# Designing a minibinder against SigW

How does a small protein grip a surface where oily side chains lie among charged ones? Covering nonpolar groups is favorable, but any polar group stripped of its water needs a new partner. This is the problem posed by a largely helical site on the ECF RNA polymerase sigma factor SigW, from the Microgenomates group.

Target sequence: MKRDVLASLSDEKLVVYVREKDKEAYSEVVRRYGDKLWRYVQYMIRDGDLAAEIVQRAMVKGYENLNSFDVRRKFSSWIYRIAHNETISEMRGRKKILYWPLDADLWGVFESREQSPEDKLDDKLMKEWLDSCMADLSEKYRAVLVLYYLEEKTYEEISEILRISMGTVGTRLSRGKALVKKLCNRNNGKK

Starting binder, 64 residues: MKTRREKAFEAASEELDPKIFKKYEEAEKVIYGDDGESISSLSESEIFFLFYLFLVLQIFFSPD

The two are predicted to dock like this:
Amino acid sequence: MKRDVLASLSDEKLVVYVREKDKEAYSEVVRRYGDKLWRYVQYMIRDGDLAAEIVQRAMVKGYENLNSFDVRRKFSSWIYRIAHNETISEMRGRKKILYWPLDADLWGVFESREQSPEDKLDDKLMKEWLDSCMADLSEKYRAVLVLYYLEEKTYEEISEILRISMGTVGTRLSRGKALVKKLCNRNNGKK
Amino acid sequence: MKTRREKAFEAASEELDPKIFKKYEEAEKVIYGDDGESISSLSESEIFFLFYLFLVLQIFFSPD
């Protein structure tokens, strides 16, 4: 089947086609989800190269376990769950706490190629403010906030991805939002 | 009809400093845009800065 025709299939129909007709068509799953999953994982891990490695492993696990996916369910939630689990496994395997400060060594120094001195100072102050907003935010709050606000998932989709109740999704969103706002306002008080 | 993101942008456009709002719009393009050359011109630290700026502003300006 040509790539154009594969692109027109729903996720669930594509899975059936990969299972029954052509395993090479799994490359269309990778095309659909590679960048989306990289975005999610990169936010959680804060390392673009490591995020790409994690996404690659998630895609391999998706392929290996494709027959176990229930096509009556949402494939998007299923593949996001695999990527999320790989991310958590990587963070725990590195013996790090499940969250990372915004201003860790991974950020480097303020760098802008086309900024005035005033703009460079503004960016420095903004970065410091963002660091305070995200400090000590645990993985469980980070995950629901990213899935809801950045990946635009519904409560039901988040519930499926994280394997928590929709009530827990709501509670974690409420507590995560409150914590971020509290941290942002505490440090923003000097402004 | 409007997404959470669109509602947050509308609220922010009325309240944010125009310089900050411009960076908010830039962050949206980096995160959701299909412009590979824009992304390739940014350092990793600039990408993370825009990602976190976007998330924090979404949280503040979301109607929830």

The structures and binding effects described here, however plausible, are computed predictions rather than measurements. Each variant carries mutations in the binder and is compared with the template, the best design up to that point.

## Glu46→Thr and Ile59→Phe

Problem: Would this variant bind the target more weakly than the starting template, or more strongly?

Solution: Far more weakly, the prediction says, and no reliable complex emerges. In the template, Glu46 has no lasting contact, while Ile59, in the binder's fourth helix, nestles among the target's Leu145, Tyr149, Lys177, Val180 and Lys181. A rigid ring may not fit there, though the two mutations cannot be separated.

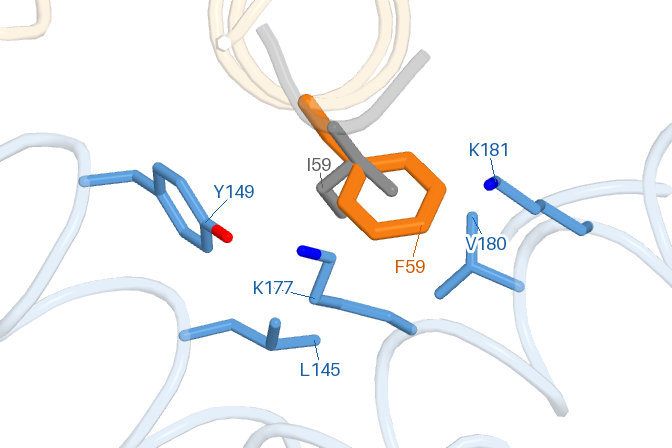
Ile59→Phe beside the target's Leu145, Tyr149 and Val180, with the old side chain gray, the new one orange and target residues blue. Here and below, any dashes link polar atoms that lie close in one sampled model; the text counts only contacts that most of the models share.

## Asp34→Glu and Leu55→Phe

Problem: Describe how this variant binds compared with the template.

Solution: It is predicted to bind about equally, so the template stays. Loop position 34 has no stable contact either way. Phe55 keeps the target's Tyr43 and Leu145, and trades Tyr149 for Met134, Leu137, Val146 and Leu150. Losses elsewhere, including the salt bridge from binder Arg5 to target Glu152, may offset this broader packing.

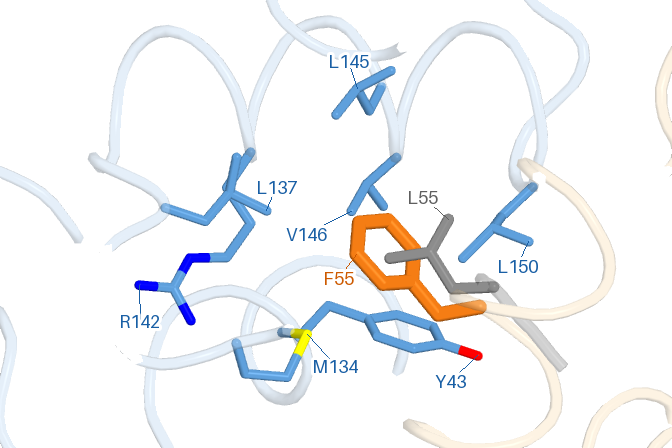
Leu55→Phe among the target's Tyr43, Met134, Leu137, Leu145, Val146 and Leu150.

## Ser45→Tyr and Leu55→Trp

Problem: Gain, loss or no change from this pair?

Solution: A predicted loss. Ser45 only grazes the target, whereas Tyr45 lies against its Leu106 and Phe110 and hydrogen-bonds to Lys127. Trp55 reaches the target's Met134, Arg142 and Val146. However, binder Glu44 and Tyr52 lose their original hydrogen bonds, so the added bulk may be displacing the helix.

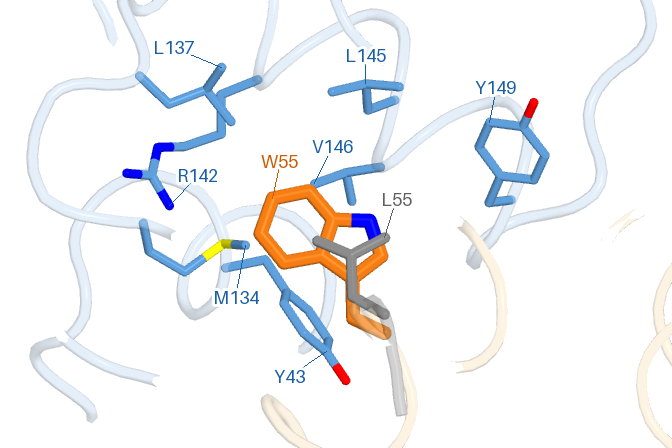
Leu55→Trp beside the target's Tyr43, Met134, Arg142, Leu145 and Val146.

## Ile31→Thr, Ser45→Glu and Phe48→Lys

Problem: Do these mutations reduce the binder's affinity for the target?

Solution: Yes, the modelled affinity falls. Thr31 keeps the target's Arg39 but lets go of Leu150. Glu45 approaches the target's Asp103, pairing like charges. Lys48 hydrogen-bonds to the backbone of target Arg46 but loses the ring's packing on Gln42. Any of these could contribute.

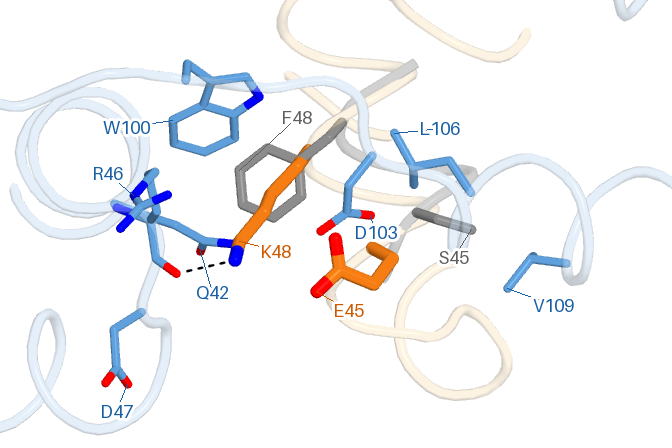
Phe48→Lys and Ser45→Glu near the target's Gln42, Arg46, Asp103 and Leu106.

## Phe54→Tyr, Leu55→Phe and Asp64→Glu

Problem: Would this variant bind more weakly than the template, or more strongly?

Solution: More strongly, by prediction, and it becomes the template. Tyr54 still rests on the target's Leu150, and Glu64 preserves the hydrogen bonds to Tyr148 and Lys177. Phe55 again spreads across the nonpolar pocket around target Met134, Leu137 and Val146. This time binder Arg5 keeps its salt bridge and adds a hydrogen bond to the target's Leu150 backbone. Since Phe55 brought no gain alongside Glu34, the credit goes to the combination.

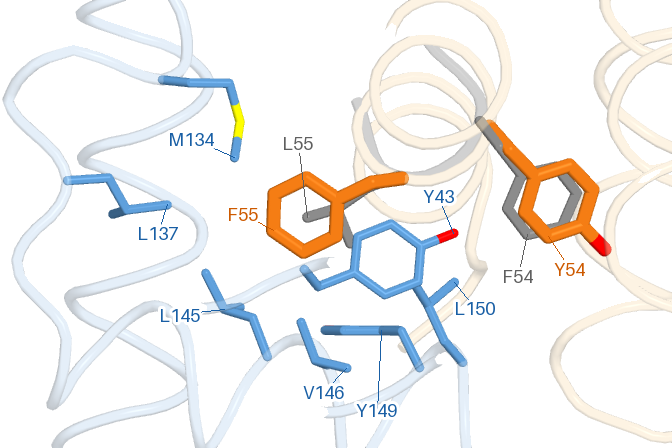
Leu55→Phe and Phe54→Tyr with the target's Tyr43, Met134, Leu137, Val146 and Leu150.

## Arg4→Lys, Ser45→Asp and Val56→Thr

Problem: Describe how this variant binds compared with the new template.

Solution: It is expected to bind far more weakly, with no dependable binding mode. In the template, Arg4 of the first helix hydrogen-bonds to the backbone of target Tyr148 and Lys153. Lysine keeps the charge but lacks arginine's broad fan of donors. Thr56 would bring a hydroxyl to where valine meets the target's Trp129, Leu130, Cys133 and Cys184. Both are plausible costs, while Ser45 had little contact to lose.

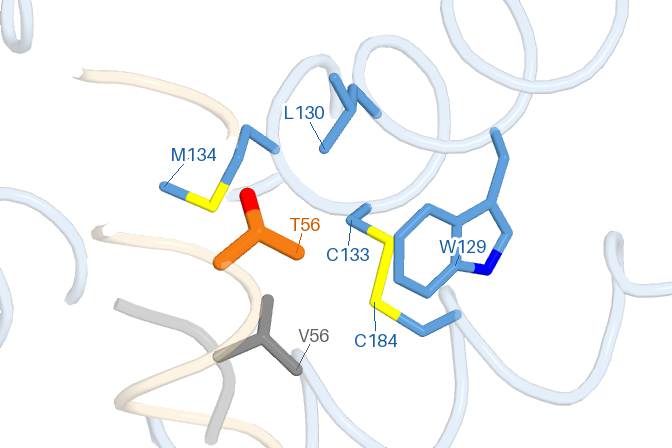
Val56→Thr beside the target's Trp129, Leu130, Cys133 and Cys184.

## Leu16→Gly and Phe48→Glu

Problem: Gain, loss or no change from these two mutations?

Solution: A computed loss. Glu48 forms a salt bridge with the target's Arg46 but gives up packing on Gln42 and Asp47. Variants with either charge at 48 have now fallen behind, suggesting that the ring's flat surface matters. Leu16 hardly meets the target, although glycine could loosen its loop.

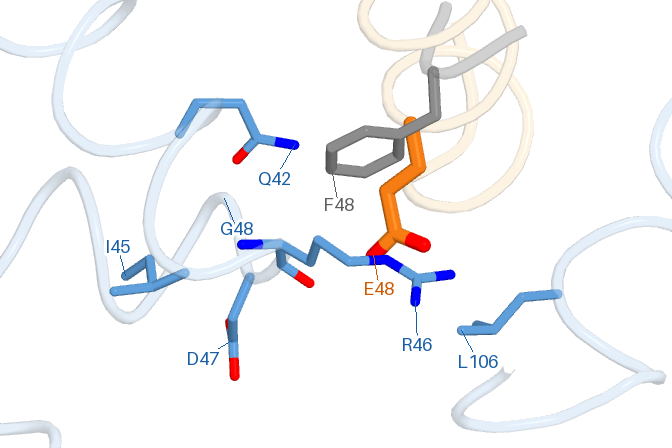
Phe48→Glu near the target's Gln42, Arg46 and Asp47.

## Ile20→Leu and Phe49→Tyr

Problem: Does this pair reduce affinity?

Solution: Yes, sharply, in the prediction. Leu20 makes fuller contact with the target's Met126. Tyr49 leaves Met126, keeps Lys127 and Leu130, and adds Trp107 and a hydrogen bond to Asp131. Binder Arg5 loses its bond to the target's Leu150 backbone. These contacts do not readily explain so large a drop.

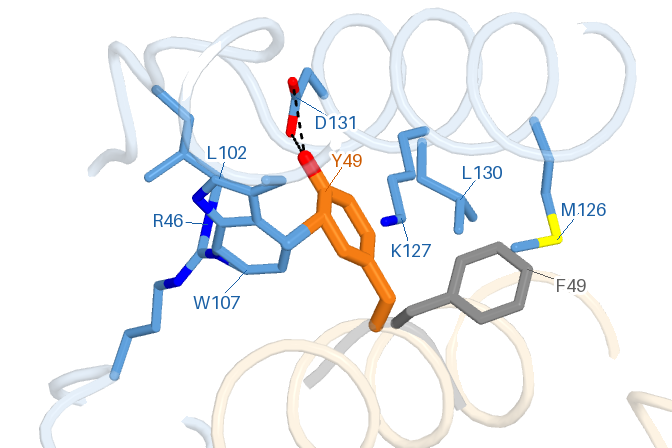
Phe49→Tyr among the target's Trp107, Met126, Lys127, Leu130 and Asp131.

## Ile31→Thr and Phe51→Met

Problem: Would this variant bind more weakly than the template, or more strongly?

Solution: Probably neither, as the predictions are roughly equal and the template stays. Thr31 merely brushes the target's Arg39, on which isoleucine packed. Met51 gives up the target's Trp38 but keeps Arg39, Gln42 and Tyr43, so a flexible nonpolar chain seems able to stand in for the ring.

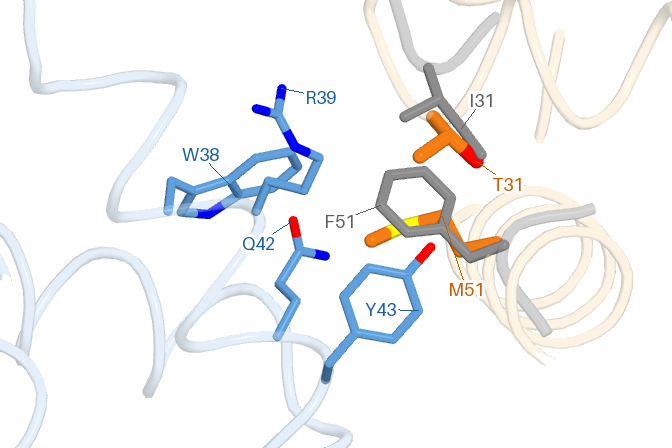
Phe51→Met and Ile31→Thr beside the target's Trp38, Arg39, Gln42 and Tyr43.

## Glu46→Gln, Phe51→Met and Gln58→Gly

Problem: Describe how this variant binds compared with the template.

Solution: It is modelled as binding more weakly. Gln46 only skims the target's Leu106, and Met51 holds Gln42 and Tyr43 but not Trp38 or Arg39. Gly58 abandons glutamine's contact with target Leu150. Glycine also tends to destabilize helices, making it a reasonable suspect.

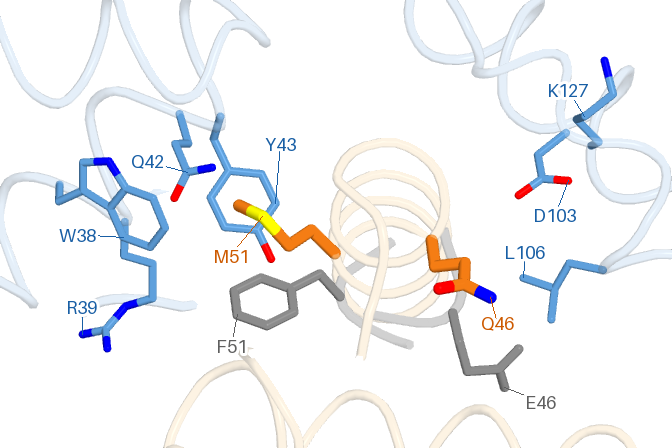
Phe51→Met and Glu46→Gln with the target's Trp38, Gln42, Tyr43 and Leu106.

## Arg4→Trp and Tyr32→Glu

Problem: Gain, loss or no change from this pair?

Solution: A large predicted loss, and the binder shifts on the target. Trp4 lies against the target's Tyr148 and Tyr149 but makes none of arginine's hydrogen bonds. Glu32 loses tyrosine's packing on target Arg39 and its bond to the Leu150 backbone. Removing both polar anchors may explain the movement.

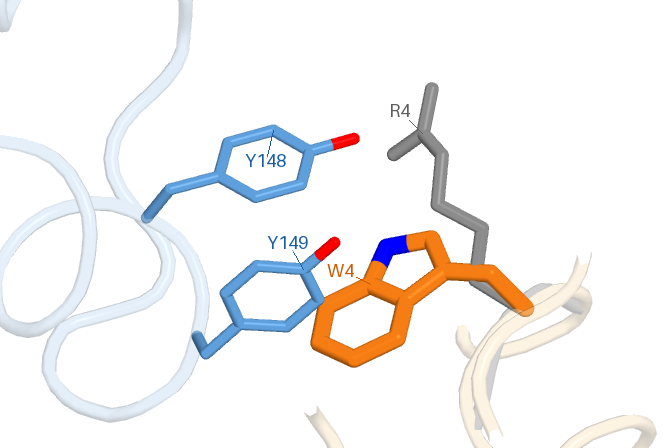
Arg4→Trp beside the target's Tyr148 and Tyr149, with the old binder laid onto the new pose.

## Arg4→Val, Glu44→Asn and Phe55→Trp

Problem: Do these mutations reduce affinity?

Solution: Yes, greatly, according to the model, which finds no convincing complex. Valine cannot reproduce Arg4's side-chain hydrogen bonds, and tryptophan may overfill the pocket that holds Phe55. Asn44 removes a like charge near the target's Asp47, but may be too short to keep glutamate's bond to the Gly48 backbone.

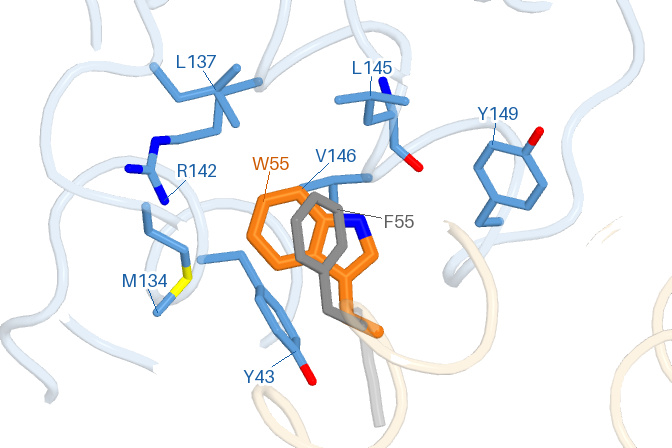
Phe55→Trp with the target's Tyr43, Met134, Leu137, Leu145 and Val146.

## Arg4→Ile and Phe60→Ala

Problem: Would this variant bind more weakly than the template, or more strongly?

Solution: Much more weakly, by prediction, with no trustworthy placement on the target. Isoleucine's side chain offers no donors to the backbone of target Tyr148 and Lys153. Alanine removes the ring that covers the target's Lys181, Cys184 and Lys191. Either change might be responsible.

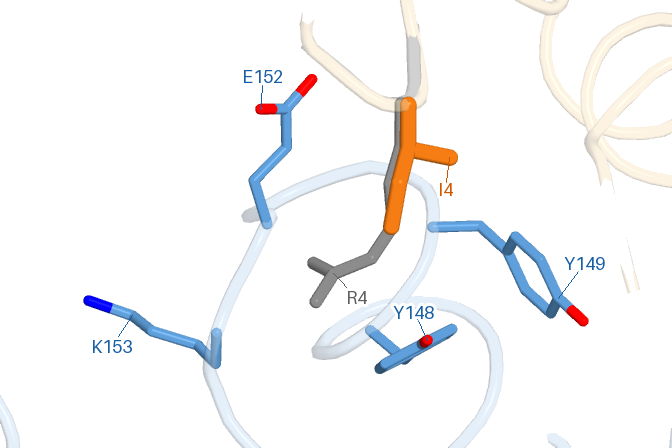
Arg4→Ile near the target's Tyr148, Glu152 and Lys153, with the variant laid onto the earlier design's pose.

## Phe51→Met and Gln58→Thr

Problem: Describe how this variant binds compared with the template.

Solution: It is predicted to bind more tightly and becomes the template. Met51 retains the target's Gln42 and Tyr43, Thr58 keeps Leu150, and binder Arg4 gains packing on target Tyr149. Met51 brought no gain with its earlier partners, which points to Thr58 or the pairing. The modest contact changes leave the reason uncertain.

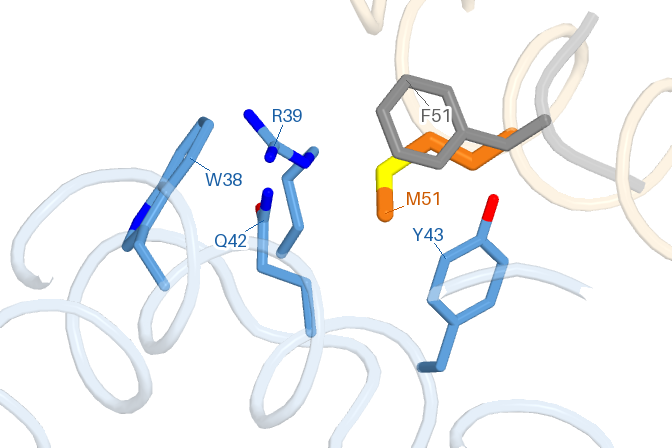
Phe51→Met beside the target's Trp38, Arg39, Gln42 and Tyr43.

## Arg5→Ile, Leu57→Ser and Ser62→Met

Problem: Gain, loss or no change from these three mutations?

Solution: A large computed loss. Ile5 touches the target's Glu152 but forfeits the salt bridge to it and the hydrogen bond to the Leu150 backbone. Ser57 loses leucine's contact with target Trp129. Met62 keeps serine's contacts with target Tyr149 and Lys177, so the other two mutations are the likelier causes.

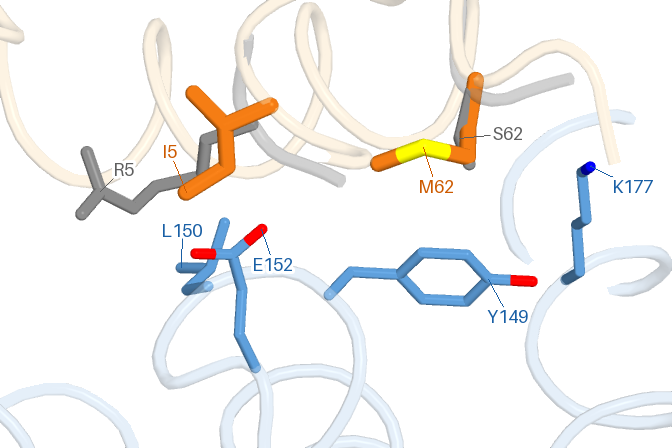
Arg5→Ile and Ser62→Met near the target's Tyr149, Leu150, Glu152 and Lys177.

## Arg4→Phe, Tyr54→Met and Leu57→Val

Problem: Do these mutations reduce affinity?

Solution: Yes, the predicted affinity drops steeply. Phe4 keeps only the target's Tyr149, losing arginine's hydrogen bonds and its salt bridge to Glu152. Met54 makes only glancing contact with target Leu150, and the shorter Val57 no longer holds Trp129. Polar and nonpolar contacts are thus lost together.

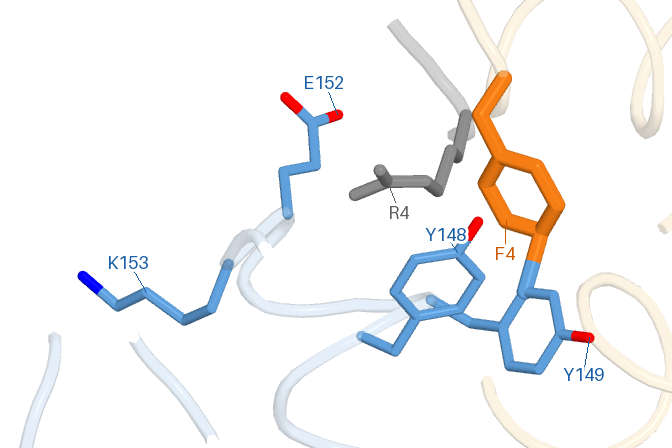
Arg4→Phe beside the target's Tyr148, Tyr149, Glu152 and Lys153.

## The resulting design

The best design carries Phe51→Met, Phe54→Tyr, Leu55→Phe, Gln58→Thr and Asp64→Glu. It is predicted to bind far better than the starting binder, with a confidently modelled interface.

Final sequence: MKTRREKAFEAASEELDPKIFKKYEEAEKVIYGDDGESISSLSESEIFFLMYLYFVLTIFFSPE

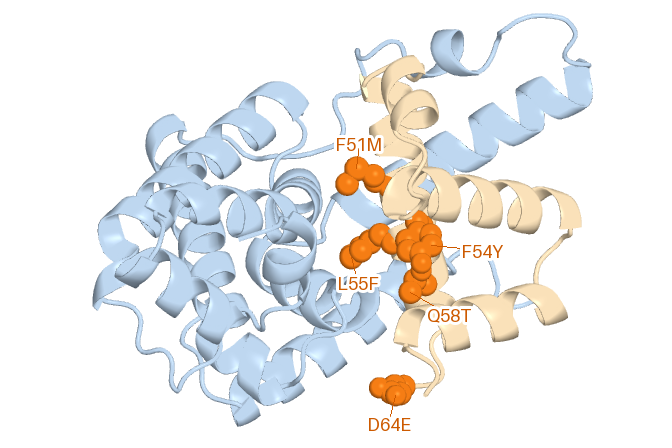
The whole final complex, with the target pale blue, the binder pale orange and the side chains that differ from the start as orange spheres.

## What SigW asks of a binder

The predictions favor a mostly nonpolar face on the binder's fourth helix. Phe49, Leu53, Val56 and Leu57 cover the target's Met126, Trp129 and Leu130. Phe55 fills the pocket between target Tyr43, Met134 and Val146, while Ile59 and Phe60 meet the target helix bearing Val180 and Cys184. Phe48 supplies a ring against target Gln42 and Arg46, position 51 accepts methionine or phenylalanine, and Tyr54 and Thr58 rest on target Leu150.

They also favor polar anchors around the target's Tyr148 to Lys153, supplied by binder Arg4, Arg5, Tyr32 and Glu64. Every variant lacking Arg4 is predicted to be far weaker, although each carries other mutations too.

With the same caution about combined mutations, the predictions argue against replacing those arginines, and against a charge at 48, a hydroxyl at 49 or 56, tryptophan at 55, glycine at 58, a ring at 59 and smaller side chains at 57 or 60. An added contact or salt bridge does not by itself improve predicted binding, so weigh it against what the rest of the interface gives up.